The surface covered by the nanobody combined a helical patch, a pair of strands and a proline-containing loop, all belonging to a helix-turn-helix transcriptional regulator from Pseudomonadota. Every structure and binding effect described here was computed, not measured.

Target sequence: MRTRAPSAATVKLLAALLQQPQAYRYGYELMKTTGLESGTLYPILARLLERNFLQAEWRPAREEGRPPRHAYRLTNTGAAYAAEHAAPKSRARPTKQKTRPA

Starting nanobody: QVQLQESGGGLVQPGGSLRLSCAASGSVHLIEDIGWYRQPPGKQREWVATIAKLGATKYADSVKGRFAISRDNAKNTVYLQMNDLKPEDTAVYYCNAVIGEAESWGQGTQVTVSS

This is the structural model for those sequences.
Amino acid sequence: MRTRAPSAATVKLLAALLQQPQAYRYGYELMKTTGLESGTLYPILARLLERNFLQAEWRPAREEGRPPRHAYRLTNTGAAYAAEHAAPKSRARPTKQKTRPA
Amino acid sequence: QVQLQESGGGLVQPGGSLRLSCAASGSVHLIEDIGWYRQPPGKQREWVATIAKLGATKYADSVKGRFAISRDNAKNTVYLQMNDLKPEDTAVYYCNAVIGEAESWGQGTQVTVSS
């Protein structure tokens, strides 16, 4: 059961999704980016889908003849939630949104 | 590694039903999407149905409304319920599991729909 704030694992996932909020990602890509195991990742994905913070879509396979694969991206509502809870705090300093120092 | 073993194939009359099973073993936690293909006699292998890790399903147009894919996570098994079978459903049915950028295939199970 989660508290009011999202768990550390959820923050990692939201931060990864915020790196390219318009891109659909497969589960294995998210595991690689976040370091989360499938047993942790997929329950978080399920909860974010239920809350309408993610959307899922069957994306065409990259190789012909293969089935579409299920992939995830943030909804607009989810992106706002992720920006509030998973982005580093930023004050009046300007930053480039697509690149930031580590 | 992931191993897949299909079962449940056989001979059935047109209009009949059959349930295929695909039991997964090995590193099953790495499986993402899992599903079914079929190879009719003399034809190329074609996709039939897929179930995502979180339960979303998708079907080829030729089987929509007749086939249902489901997953039992406790048994690491995926099922294909095939209803209202037709002679054109005759094929070897293969289970396929997606594991990152790779995939694993079962050996296949024969389904024959004939009078």
């Amino acid at each position: 059961m989660r508290t009011r704030a999202p768990s550390a694992a959820t923050v990692k996932l939201l931060a990864a999704l915020l790196q390219q909020p318009q891109a659909y990602r497969y589960g294995y890509e998210l595991m690689k980016t976040t370091g989360l195991e499938s047993g942790t990742l997929y329950p978080i994905l399920a909860r974010l889908l239920e809350r309408n913070f993610l959307q899922a879509e069957w994306r065409p396979a990259r190789e012909e003849g293969r089935p579409p694969r299920h992939a995830y991206r943030l909804t607009n509502t989810g992106a706002a939630y992720a920006a509030e809870h998973a982005a580093p705090k930023s004050r009046a300093r300007p930053t480039k949104q697509k690149t930031r120092p580590a | 590694q992931v191993q897949l073993q299909e079962s449940g194939g056989g001979l059935v009359q047109p209009g009949g039903s059959l349930r295929l099973s695909c039991a997964a073993s090995g590193s099953v936690h790495l499986i993402e999407d899992i599903g079914w293909y079929r190879q009719p006699p003399g034809k190329q292998r074609e996709w039939v149905a897929t179930i995502a890790k979180l339960g979303a399903t998708k079907y080829a147009d030729s089987v929509k409304g007749r086939f249902a894919i489901s997953r039992d996570n406790a048994k690491n098994t995926v099922y294909l319920q095939m209803n209202d079978l037709k002679p054109e459903d005759t094929a070897v049915y293969y289970c396929n599991a997606v594991i990152g950028e790779a995939e694993s295939w079962g050996q296949g199970t024969q389904v024959t729909v004939s009078s």

Numbering runs sequentially along each chain rather than by an antibody scheme, and all mutations were in the binder. At the start, CDR1 met the target's Y28, S38, R69 and H70, while CDR2 lay across the helix bearing Y42 and the strands bearing W58 and H70. CDR3 reached the target's Y28, R66 and R69, and the framework rested on its P67 and P68.

## Mutant 1: CDR1 and CDR2

With D33Q and K58I, the modelled complex seemed more tightly bound, and both were carried forward. D33 had hydrogen-bonded to the backbone of the target's H70; the longer, neutral glutamine bonded to the P68 backbone and lay against R69. I58 kept the lysine's contacts with the target's W58 and P68, whose rings plausibly suited a nonpolar partner. Neither mutation was tested alone.

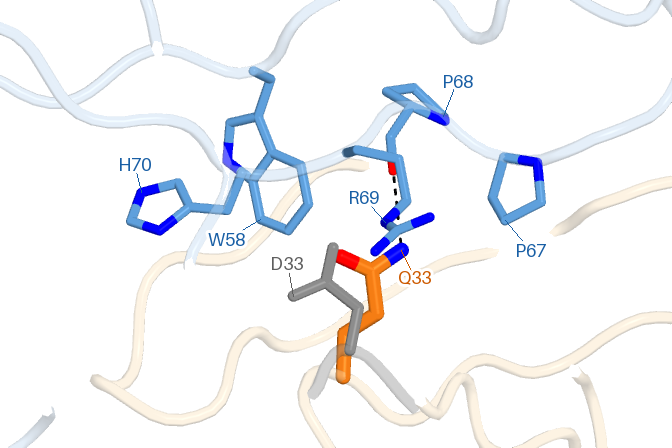
D33Q near the target's P68, R69 and H70, with the old side chain gray, the new one orange and target residues blue. The close-ups each come from a single predicted structure, whose polar contacts are dashed; the text counts only contacts that most of the models share.

## Mutant 2: CDR1

The E32D mutant was predicted to bind better and became the best design so far. Aspartate preserved the salt bridge to the target's R69 and the contact with Y28, and restored a hydrogen bond to the Y28 backbone seen in the starting design. The binder's L30 and I99 also settled against Y28, suggesting that the shorter acid let both loops approach it.

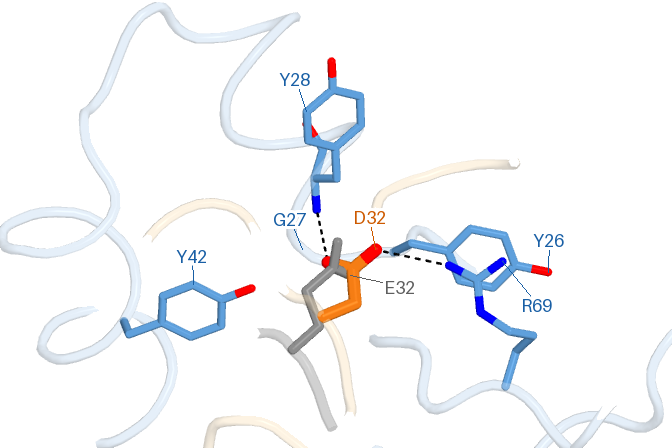
E32D with the target's Y28, Y42 and R69.

## Mutant 3: CDR1

For L30V, I31F and D32L together, the predicted strength of binding shrank sharply, and no reliable binding arrangement emerged. L30 and D32 had engaged the target's Y28, whereas I31 only grazed Y42. Leucine could not reproduce the aspartate's salt bridge to the target's R69, a plausible cause, although the other two mutations may have contributed.

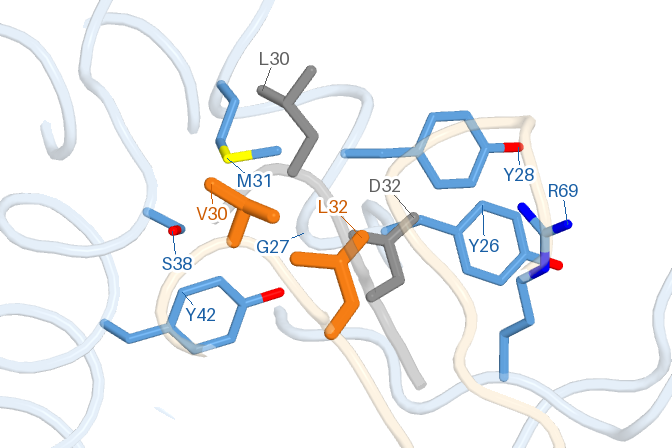
D32L and L30V near the target's Y28 and R69.

## Mutant 4: CDR2

L54I rendered the binder far less potent in the prediction. Leucine had nestled among the target's Y42, L45, A46 and Y72; isoleucine reached L49 but left Y42. The binder's D32 gained a hydrogen bond to Y42, but both it and I99 lost hold of the target's Y28. Branching nearer the backbone apparently fitted this hydrophobic patch poorly and shifted the binder.

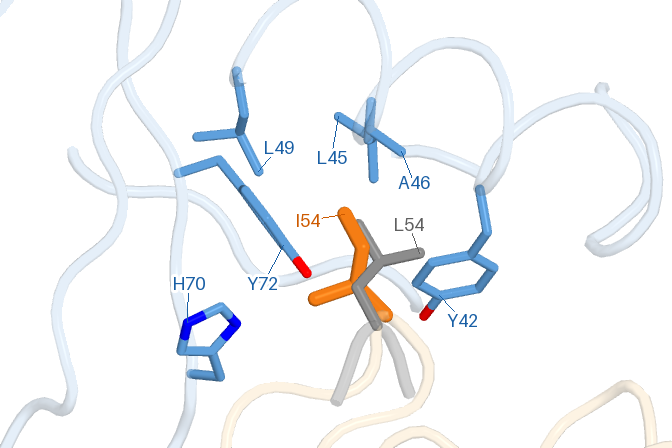
L54I among the target's Y42, L45, A46, L49 and Y72.

## Mutant 5: CDR1

H29D made little difference to predicted binding and was not retained. The histidine's backbone had hydrogen-bonded to the target's S38, whereas aspartate only brushed S38 and M31. That bond therefore seemed dispensable.

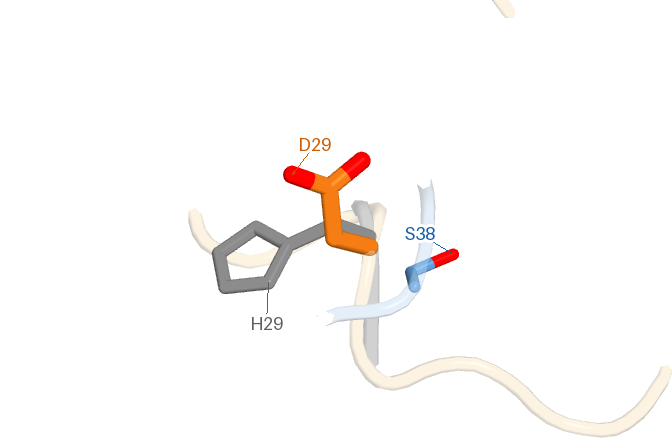
H29D beside the target's S38.

## Mutant 6: CDR3

With I99Y in place, computed binding was about the same as for the best design so far, which stood. Tyrosine rested on the target's Y28 as isoleucine had. Neither the larger ring nor a new hydrogen bond from the binder's D32 to the target's Y42 brought a net benefit.

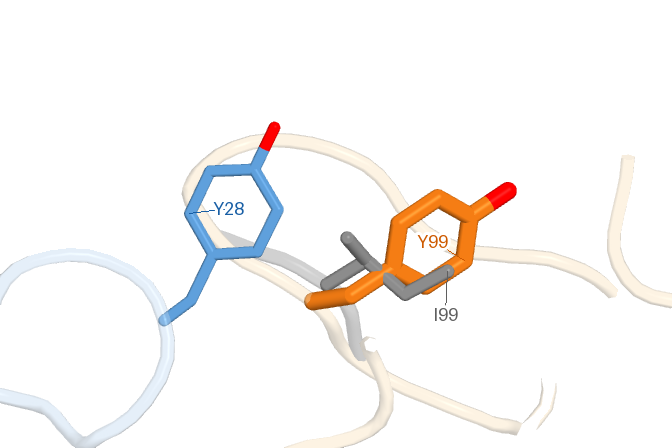
I99Y beside the target's Y28.

## Mutant 7: CDR1 and CDR2

With Q33N and A56S, the modelled complex seemed much more loosely bound. Q33 had bonded to the target's backbone at both P68 and H70 in the preceding best model; the shorter asparagine kept only the H70 bond and leaned on W58 instead of R69. Serine retained alanine's contacts with the target's W58 and H70 and added a hydrogen bond to W58, while the binder's E101 gained a salt bridge to R69. Lost reach at position 33 may have outweighed these additions, but it was not isolated.

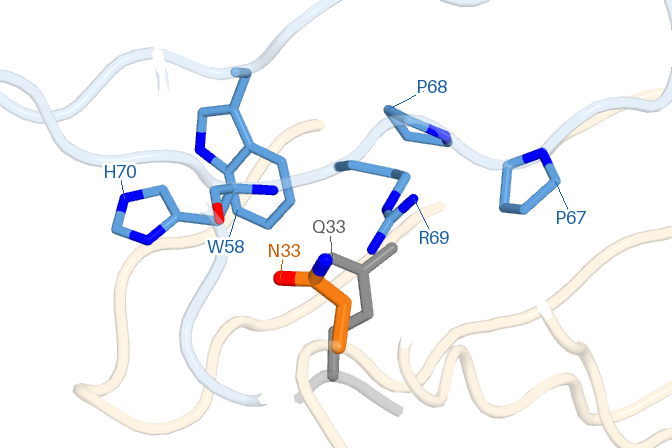
Q33N near the target's W58, P68, R69 and H70.

## Mutant 8: CDR2 and CDR3

The mutant carrying L54V, A56S and G100F was predicted to bind far worse and was dropped. Valine touched the target's L49 but lost Y42 and L45, and serine added a hydrogen bond to H70. F100 met the target's M31 and forfeited glycine's backbone bond to R69. As with L54I, the binder's D32 left the target's Y28 for Y42, consistent with a poor fit at position 54, though blame could not be apportioned.

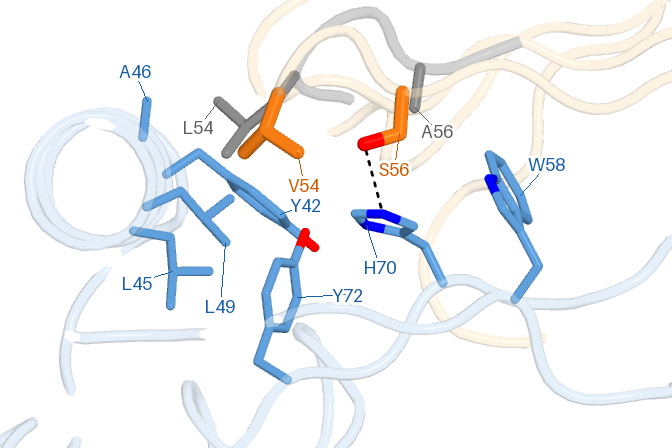
L54V and A56S with the target's Y42, L45, W58, H70 and Y72.

## Mutant 9: CDR2 and CDR3

For T57A, V98S and G100T, the expected strength of binding fell steeply. Position 57 remained marginal to the target's W58, and the small, polar S98 largely gave up valine's contact with R69. T100 kept the backbone bond to the target's R69 and pressed on Y28, which the binder's L30 and D32 no longer contacted. Threonine may have crowded them out, or the thinner contact at position 98 may have mattered.

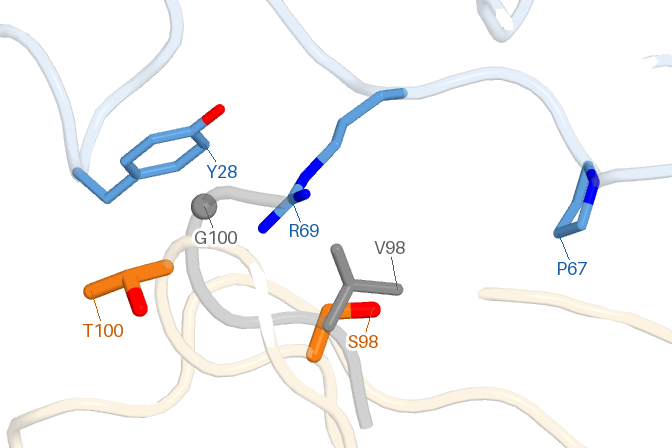
G100T and V98S near the target's Y28, P67 and R69.

## Mutant 10: CDR3

I99M left the binder's predicted potency essentially unchanged and was not adopted. Methionine replaced isoleucine against the target's Y28, suggesting that this ring accepted hydrophobic partners of varied shape.

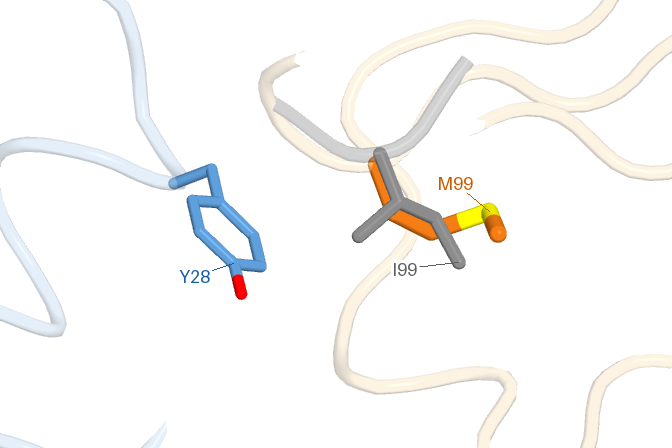
I99M beside the target's Y28.

## Mutant 11: CDR3

I99Q with G100Y made predicted binding much weaker. The polar glutamine lost isoleucine's steady contact with the target's Y28. Y100 kept the backbone bond to the target's R69 and lay against Y26 and Y28. Either the lost hydrophobic contact or the bulk replacing a flexible glycine could have been responsible.

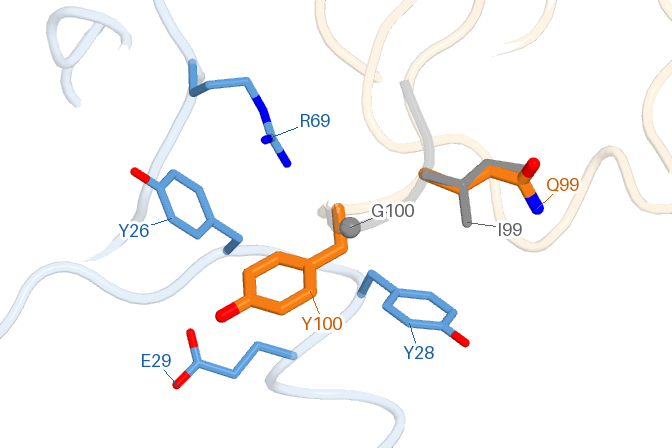
G100Y and I99Q near the target's Y26, Y28 and R69.

## Mutant 12: CDR2

With A56L and I58L in place, computed binding was far weaker than for the best design so far. The binder's L56 still touched the target's H70 but lost W58, while L58 retained isoleucine's contacts with W58 and P68. One or both leucines may have had the wrong shape for the tryptophan surface.

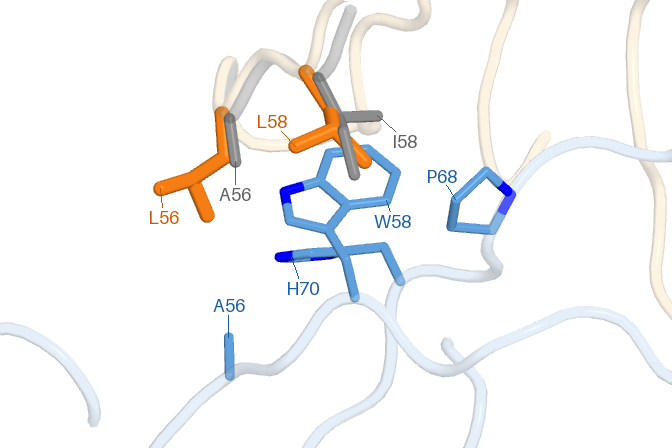
A56L and I58L with the target's W58, P68 and H70.

## Mutant 13: CDR2 and CDR3

With L54R and G100A, the predicted association seemed far looser, and the complex could not be modelled with confidence. Arginine introduced a charge where leucine had met the target's Y42, L45, A46 and Y72, a likely mismatch. Alanine also replaced the glycine that had bonded to the target's R69, so the cause remained uncertain.

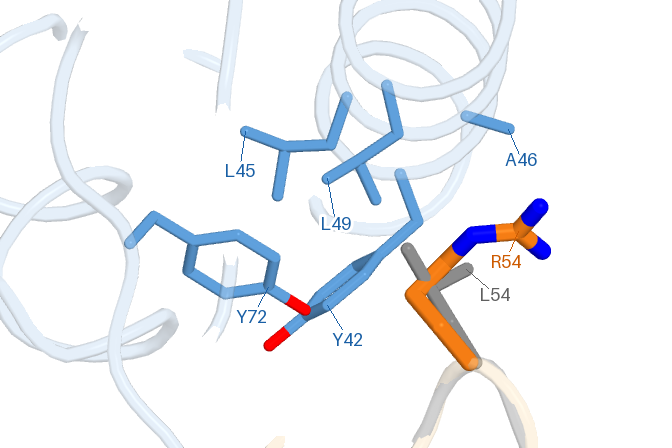
L54R near the target's Y42, L45, A46 and Y72.

## Mutant 14: CDR2

The A52V mutant was predicted to bind much worse and was discarded. Valine touched the target's W58 and H70 just as alanine had, so the contacts did not explain the loss. There may have been too little room for two extra methyl groups.

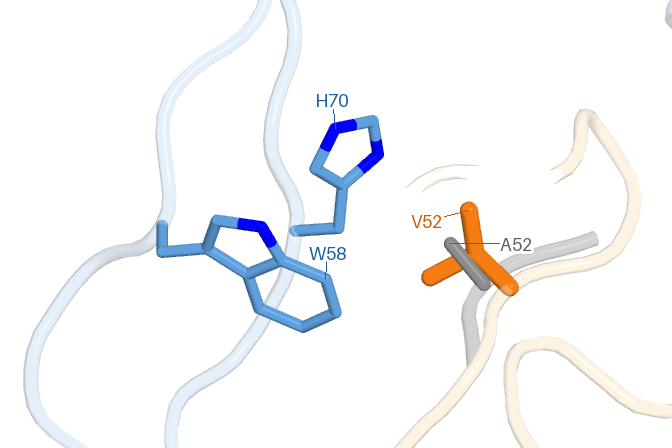
A52V against the target's W58 and H70.

## Mutant 15: CDR2

For I58V, the predicted strength of binding persisted, and the best design so far was unchanged. Valine still met the target's W58 and P68, so isoleucine's additional carbon appeared unnecessary.

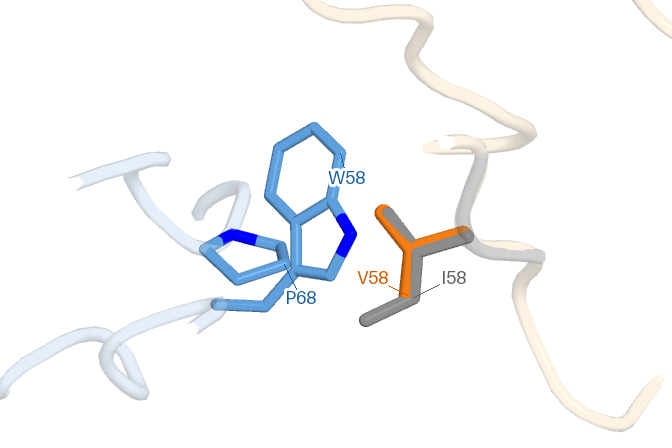
I58V beside the target's W58 and P68.

## Mutant 16: CDR2 and CDR3

K53R, V98L and E103D rendered the binder more potent in the prediction, and all three were carried forward. Each conserved its chemistry and its target partner: R53 lay on Y42, L98 lay on R69, and D103 formed a salt bridge with R66. Elsewhere, the binder's D32 gained a hydrogen bond to the target's Y42 without releasing Y28, and E101 paired with R69 as Q33 moved off that side chain. These additions may have helped, but no single mutation could be credited.

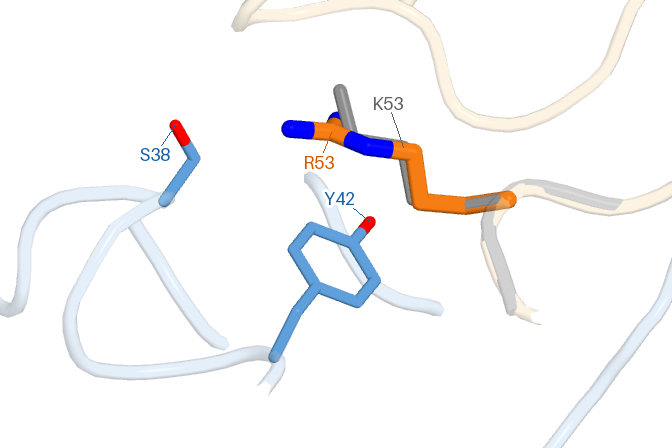
K53R near the target's S38 and Y42.

## Mutant 17: CDR2

A56Q with I58V made no appreciable difference to predicted binding, and the pair was not kept. Glutamine preserved alanine's contacts with the target's W58 and H70 and added a hydrogen bond to H70, while valine again met W58 and P68. Size alone therefore did not seem to limit position 56.

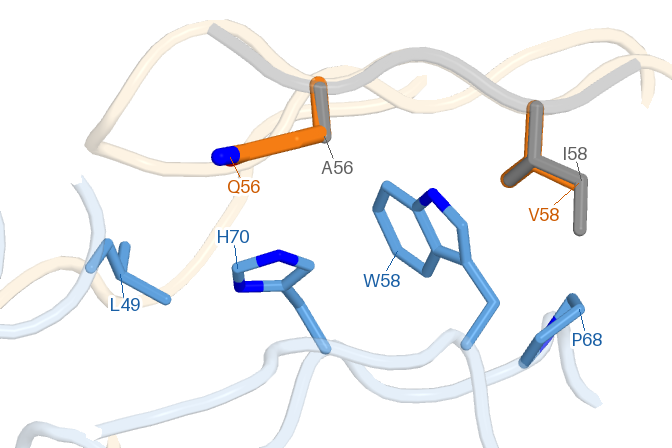
A56Q and I58V with the target's W58, P68 and H70.

## The resulting design and the target's preferences

The best design overall was mutant 16, which carried E32D, D33Q, K53R, K58I, V98L and E103D and was predicted to bind far better than the starting nanobody.

Final nanobody: QVQLQESGGGLVQPGGSLRLSCAASGSVHLIDQIGWYRQPPGKQREWVATIARLGATIYADSVKGRFAISRDNAKNTVYLQMNDLKPEDTAVYYCNALIGEADSWGQGTQVTVSS

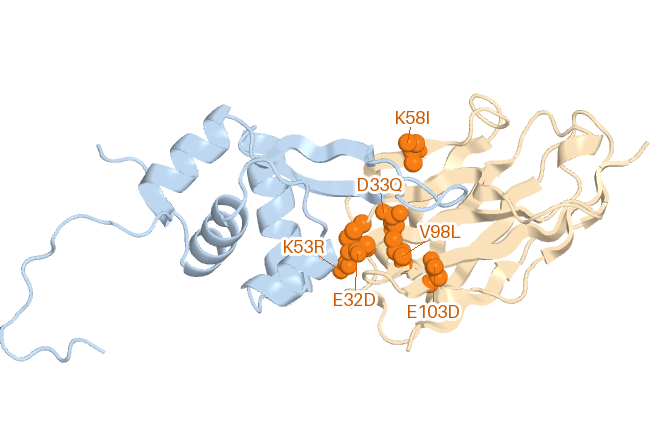
The final complex, with the target pale blue, the binder pale orange and side chains differing from the start as orange spheres.

Single mutations gave the clearest guidance. The predictions favored aspartate at binder position 32, engaging the target's Y28 and R69; leucine at 54, in the hydrophobic patch around Y42; and alanine at 52, against W58 and H70. Isoleucine, methionine or tyrosine served at binder position 99, isoleucine or valine at 58, and histidine or aspartate at 29.

Less certainly, the predictions favored glutamine at binder position 33 to reach the target's backbone, and alanine or glutamine at 56. The best combination also placed R53 on the target's Y42, L98 and E101 at its R69, and D103 at its R66.

The changes to avoid were a beta-branched or charged residue at binder position 54, valine at 52 and, probably, loss of the acid at 32. Every mutant that replaced G100 also had much weaker predicted binding, although each carried other mutations, so the cautious choice was to keep that glycine.